Biochemist: The target is an antibiotic biosynthesis monooxygenase from a Chloroflexota bacterium.

Target sequence: MEAARGKPGPITWCAPARALEKPVSELTVIAHITTDPSKTEQFIEIFSENLINVHEEAGCLHYTLHRNTEEPEKLVVVERWTSAEALAEHAVASHMNAMREKAAGMSLNTEVLKFAKIDAPGMPEKSNI

Starting binder: QNLSLEEKKENARDVITFALKNSKDNPEFQKELKRHKRLLEKGKFTDKDYKEFKELVAKYGPV

Predicted starting complex, target first:
């Protein structure tokens, strides 16, 4: 019953100073990309090559590319970031610059929508996208 | 990331070059990109400017 940790109840377990700050809110991002229909396959290949780099970003919680099943030139990126600062770091990351340069001229339009997830208590892991 | 200021400047130059070419129909973004470009050219670009710059790019078109 009693835990044997080998140390007293240390003062070092006190909440750190940042516990007095307002928590930074996660962001969900839905990015709609309309590709030039003649370039869609090229764009997907280039974009897909960079997915692993994005997943290595410390602030990336989710980042997946999706294709519209009826309009194959239309793509969606579903993203989750630890904070607005994490999204800002992503926006200027060197791997994103490299990907954009390779993909130059292949998209016609991008629309980025940002959301704060509305939490429901007690949800299973699969409710996290 | 723990980039040096010189690395931040170099990254900002790269982003600005691409973004200016690809945002000609967005005059507000163009104006802010040119403002940051001038700070770089004058040697006045700071860590605070880089923070603002990242937010600028995120506002107008991250993916």
């Amino acid at each position: 019953m009693e835990a044997a940790r080998g140390k007293p109840g240390p003062i070092t377990w006190c909440a750190p100073a940042r516990a007095l700050e307002k928590p930074v809110s996660e962001l969900t991002v839905i990015a709609h990309i309309t590709t030039d229909p003649s370039k869609t396959e090229q764009f997907i290949e280039i974009f897909s090559e960079n997915l692993i780099n994005v997943h290595e970003e410390a602030g990336c919680l989710h980042y997946t590319l999706h294709r519209n099943t009826e309009e194959p030139e239309k793509l969606v990126v579903v993203e989750r970031w630890t904070s607005a600062e994490a999204l800002a770091e992503h926006a200027v990351a060197s791997h994103m610059n490299a990907m954009r340069e390779k993909a130059a001229g292949m998209s016609l339009n991008t629309e980025v929508l940002k959301f704060a997830k509305i939490d429901a208590p007690g949800m299973p892991e699969k409710s996290n996208i | 990331q723990n980039l040096s200021l010189e690395e931040k400047k170099e990254n900002a130059r790269d982003v600005i070059t691409f973004a200016l070419k690809n945002s000609k129909d967005n005059p507000e973004f163009q104006k802010e990109l040119k403002r940051h470009k001038r700070l770089l050219e004058k040697g006045k670009f700071t860590d605070k400017d880089y923070k603002e710059f990242k937010e600028l790019v995120a506002k107008y078109g991250p993916v």

Structural biologist: None of these binders has been made or assayed; the structures and binding effects are all predictions.

Biochemist: What does K54A/K59Y do to the binder?

Structural biologist: Predicted affinity increases, making this the working design. In binder helix 3, K54 packs against target A88, E89 and V92, with a salt bridge to E89. Alanine gives up E89 but keeps the other two, and binder Y50 now meets V92. Position 59 only grazes target K114 either way. A small side chain may suit this nonpolar patch, though neither mutation can be credited alone.

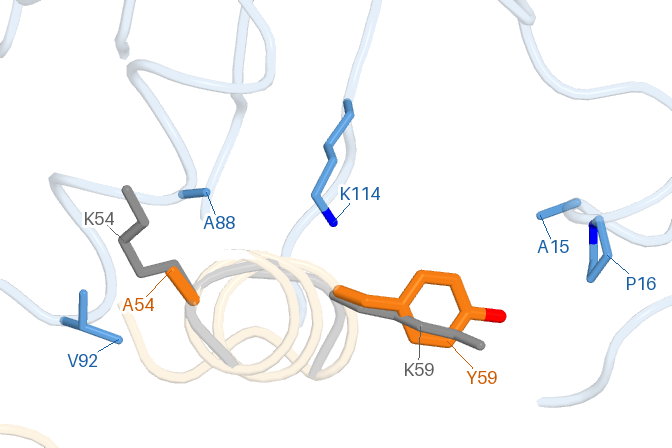
K54A/K59Y near target A88, V92 and K114, with old side chains gray, new ones orange and target residues blue. Throughout, dashed lines are the polar contacts of just the one model drawn; a bond that most other predictions lack is treated as absent in the text.

Biochemist: And D14T, in helix 1?

Structural biologist: It is predicted to be deleterious. Both side chains merely brush target N97, so the contacts don't explain it. Threonine's branching may sit poorly in a helix.

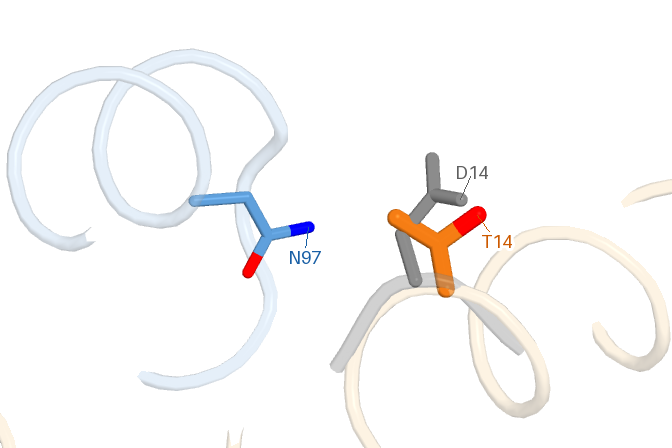
D14T beside target N97.

Biochemist: How about A54P?

Structural biologist: Predicted affinity decreases sharply. Where alanine rests on target A88 and V92, the proline variant has no reliable placement. Proline lacks a backbone NH and probably distorts helix 3.

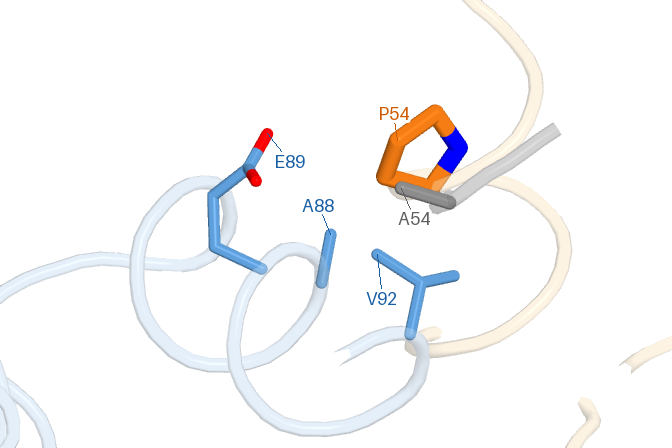
A54P with target A88, E89 and V92.

Biochemist: What comes of Y59W/V63L?

Structural biologist: The pair is predicted to be neutral and is not kept. Tryptophan reaches target P10 and W13. At the binder's tail, leucine retains target I33, trades A31 for T110, and makes a backbone hydrogen bond to R100. The extra bulk rearranges contacts without evident profit.

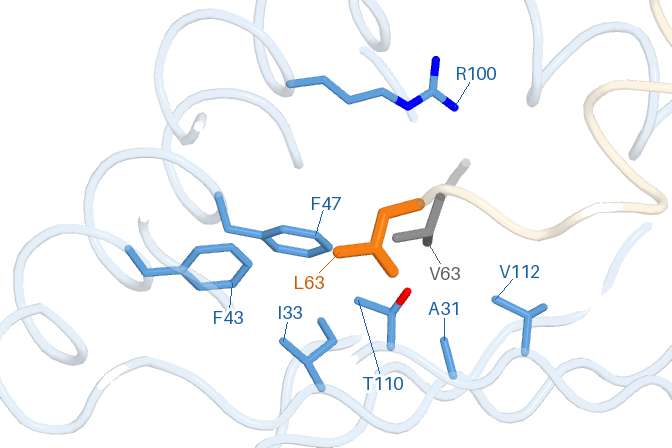
V63L among target A31, I33, R100 and T110.

Biochemist: And E55P?

Structural biologist: It is far less likely to bind, by the model. E55 hardly meets target A88, yet with proline no dependable complex emerges. Again, I suspect damage to helix 3.

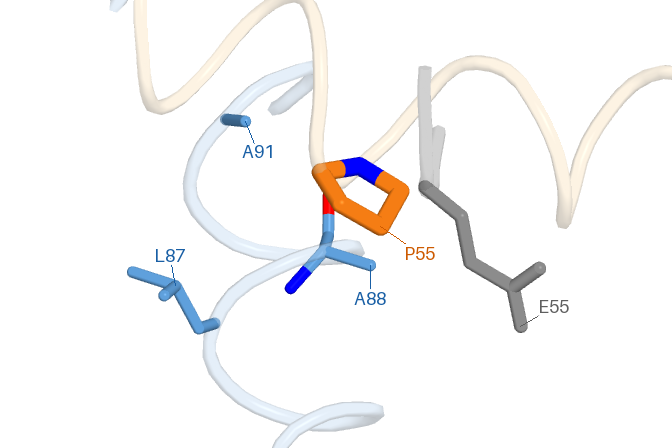
E55P, laid onto the earlier design's pose, near target L87, A88 and A91.

Biochemist: What happens with Y50I?

Structural biologist: It is predicted to diminish binding greatly. The tyrosine, in helix 3, lies against target V92; with isoleucine, the binder's position becomes uncertain. A shorter, branched side chain may be unable to replace the ring's broad surface.

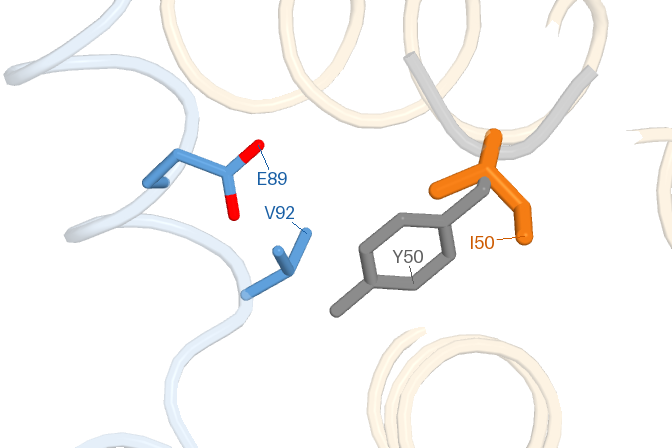
Y50I near target E89 and V92.

Biochemist: And V15M?

Structural biologist: Predicted affinity decreases steeply. V15 touches target V92 from helix 1, and the methionine variant finds no convincing fit. Both are hydrophobic, so the longer chain may crowd this spot.

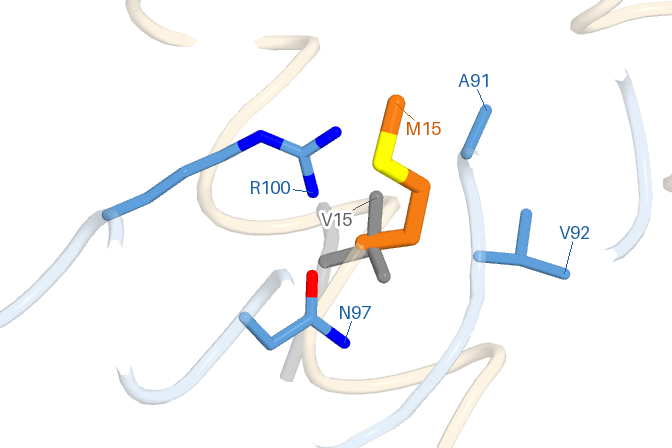
V15M with target A91, V92, N97 and R100.

Biochemist: What about D14S?

Structural biologist: It is predicted to be neutral, so D14 stays. Serine skims target N97 just as aspartate does. The charge seems dispensable, which points to shape as threonine's problem.

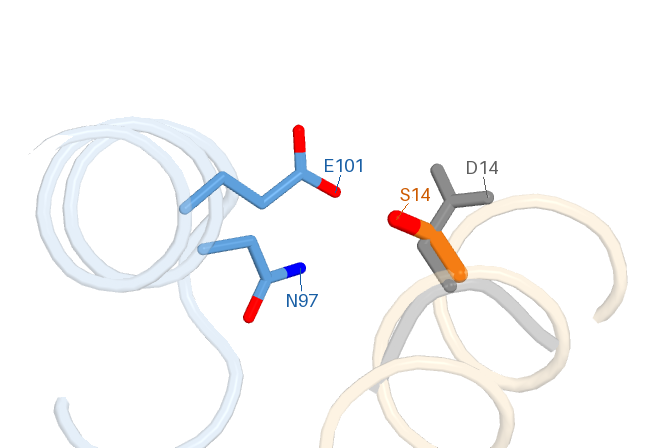
D14S near target N97 and E101.

Biochemist: How does G61A fare?

Structural biologist: It is predicted to boost binding and joins the working design. In the tail, glycine only grazes target T110 and V112. Alanine's backbone hydrogen-bonds to target R100, and binder P62 settles on V112. Binder V15 loses target V92, and binder A58 loses its backbone bond to K114. Alanine is less flexible and may steady the tail enough to compensate.

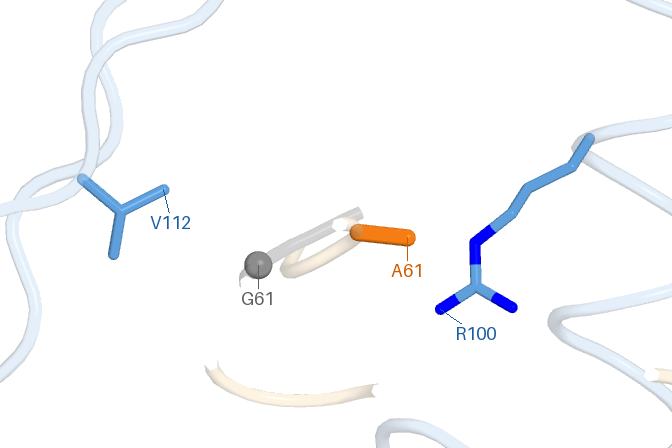
G61A with target R100 and V112.

Biochemist: And F53Y/A54L?

Structural biologist: That design is much less likely to bind, by the model. F53 and A54 both sit on target V92, with A54 also on A88, and the variant cannot be placed with confidence. The added hydroxyl, the larger leucine, or both may disturb a close fit.

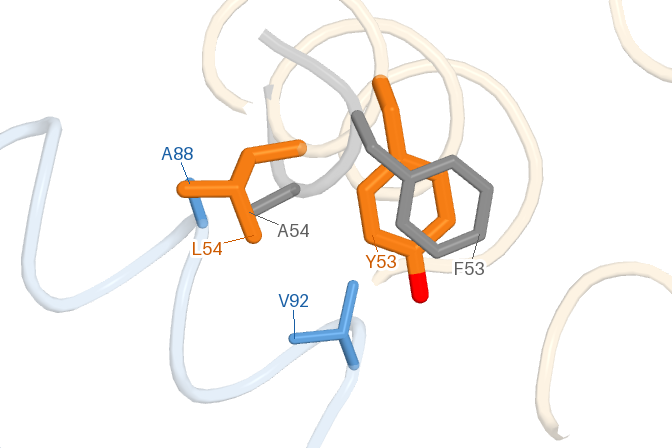
F53Y/A54L facing target A88 and V92.

Biochemist: What does F18W/P62L give?

Structural biologist: Predicted affinity is about unchanged, and the pair is left behind. In helix 1, F18 covers target R100, E101 and A104, while tryptophan keeps only R100. Leucine leaves target V112 and barely reaches A91. Binder A61 loses its bond to R100, but binder V15 regains V92, perhaps offsetting the losses.

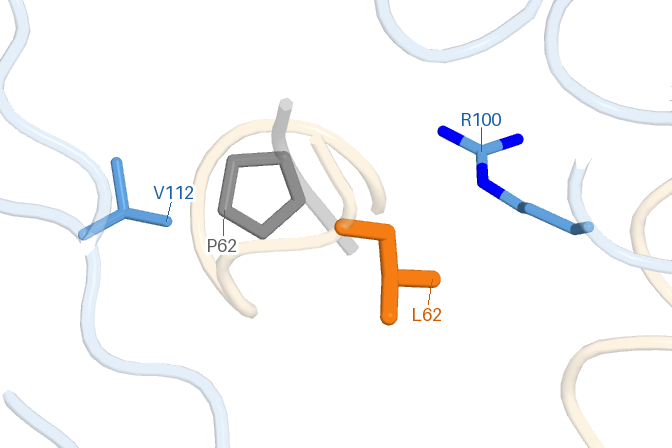
P62L with target R100 and V112.

Biochemist: And A19H?

Structural biologist: It is predicted to be beneficial and is carried forward. This helix 1 alanine has no lasting target contact, whereas histidine lightly touches R100. Binder V63 also gains packing on target F47, so the benefit may be indirect.

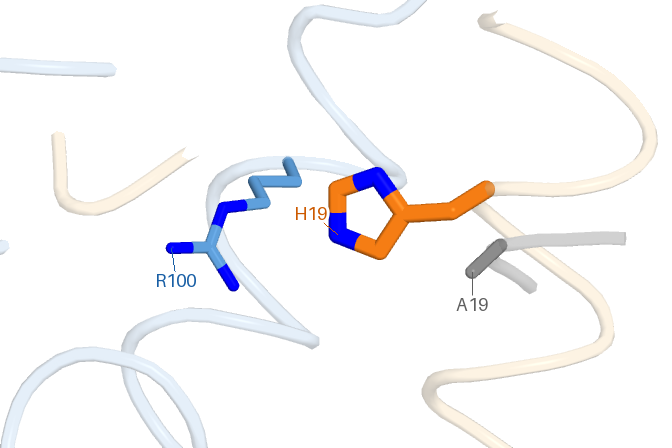
A19H beside target R100.

Biochemist: How about K44T/V63I?

Structural biologist: The pair is predicted to be neutral, so the working design stands. Loop position 44 stays clear of the target. Isoleucine at 63 keeps target F47 and T110, loses A31 and V112, and switches its backbone bond from R100 to H90. This hydrophobic site seems to tolerate several aliphatic shapes.

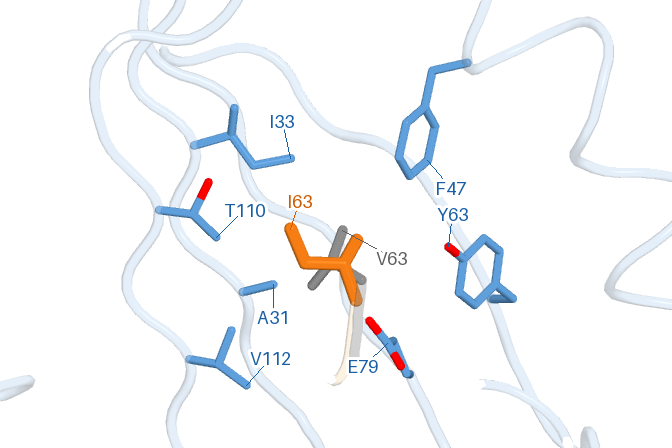
V63I among target A31, F47, T110 and V112.

Biochemist: What does L3M/E32G do?

Structural biologist: It is more likely to bind, by the model, and both mutations are kept. Neither position, in the opening loop and helix 2 respectively, contacts the target steadily before or after. Binder V63 gains a backbone hydrogen bond to target Y63, but the contacts don't reveal how these distant changes help.

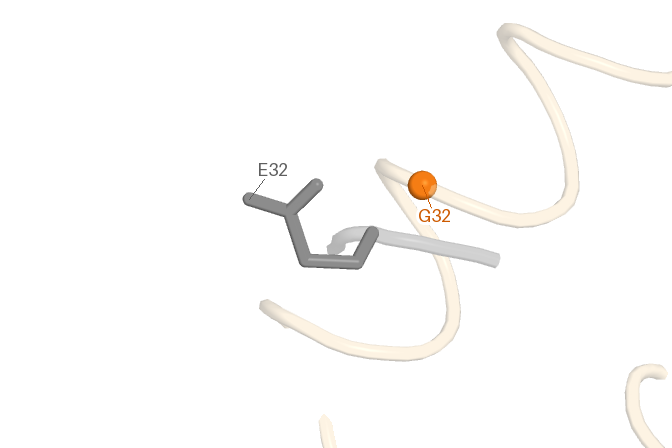
E32G, with no target residue close enough to draw.

Biochemist: And E55F/A58F?

Structural biologist: Together they are predicted to be strongly deleterious. Originally, position 55 grazes target A88 and position 58 packs on it. Now F55 covers target A84, E85 and A88, F58 covers L87, A88 and K114, and the binder shifts. The rings may push helix 3 out of its seat despite touching more surface.

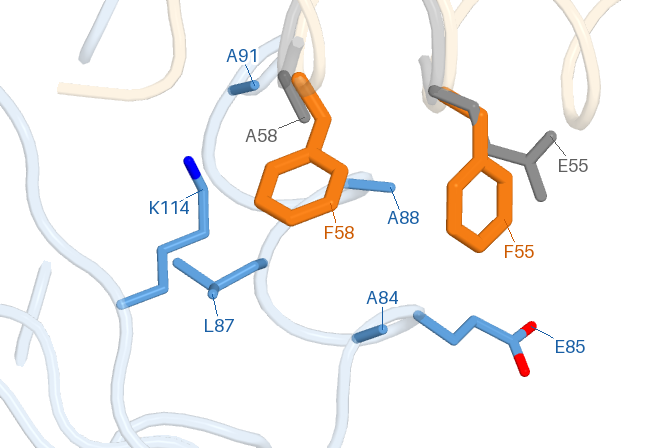
E55F/A58F against target A84, E85, L87, A88 and K114.

Biochemist: What about F18Y/F53W?

Structural biologist: Predicted affinity decreases substantially. Position 18 still meets target R100 and E101, position 53 still meets V92, and binder P62 even adds a backbone bond to target H90, so the contacts offer no explanation. Both designs that enlarge F53 fare badly, hinting at limited room, but each carries another mutation.

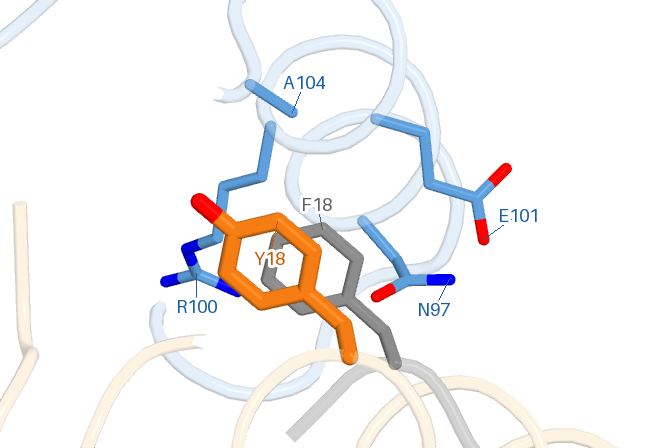
F18Y near target N97, R100, E101 and A104.

Biochemist: And K51E/P62N?

Structural biologist: It is predicted to diminish binding. K51, in helix 3, lightly touches target E85, and glutamate loses that contact. Asparagine abandons proline's packing on target V112 for L87 and A91, hydrogen-bonding to the L87 backbone, and the binder moves. Charge repulsion or a looser tail could be responsible.

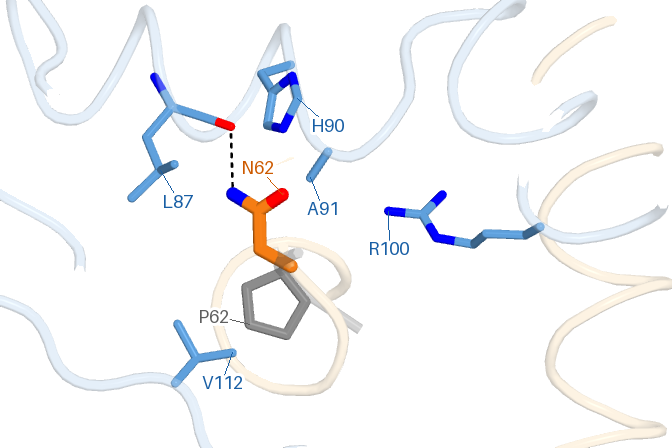
P62N with target L87, A91 and V112.

Biochemist: Which design comes out best?

Structural biologist: The one carrying L3M/A19H/E32G/K54A/K59Y/G61A. Its predicted affinity is far above the starting binder's, and its interface is modelled with confidence.

Final binder: QNMSLEEKKENARDVITFHLKNSKDNPEFQKGLKRHKRLLEKGKFTDKDYKEFAELVAYYAPV

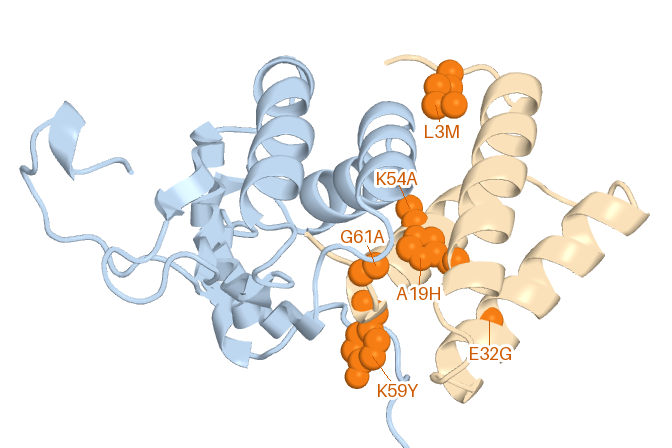
The final complex, with the target pale blue, the binder pale orange and side chains that differ from the start as orange spheres.

Biochemist: So what does this target want from a binder?

Structural biologist: The predictions favor a close nonpolar fit over target A88, A91 and V92. Binder helix 3 supplies it with aromatic Y50 and F53, compact V57, and small A54 and A58. From helix 1, polar N11 hydrogen-bonds to the target V92 backbone, compact V15 rests on N97, and aromatic F18 lies across R100 and E101.

In the tail, the predictions favor alanine over glycine at 61, where the backbone bonds to target R100, and P62 sits on target V112. Position 63 takes an aliphatic side chain: valine packs on target A31 and F47 while its backbone bonds to target Y63 and H90. Histidine is preferred to alanine at binder position 19.

The predictions argue against proline within helix 3, threonine at 14, methionine at 15 and isoleucine at 50. Extra bulk at 53, 54, 55 and 58 also looks risky, though that evidence comes only from paired mutations.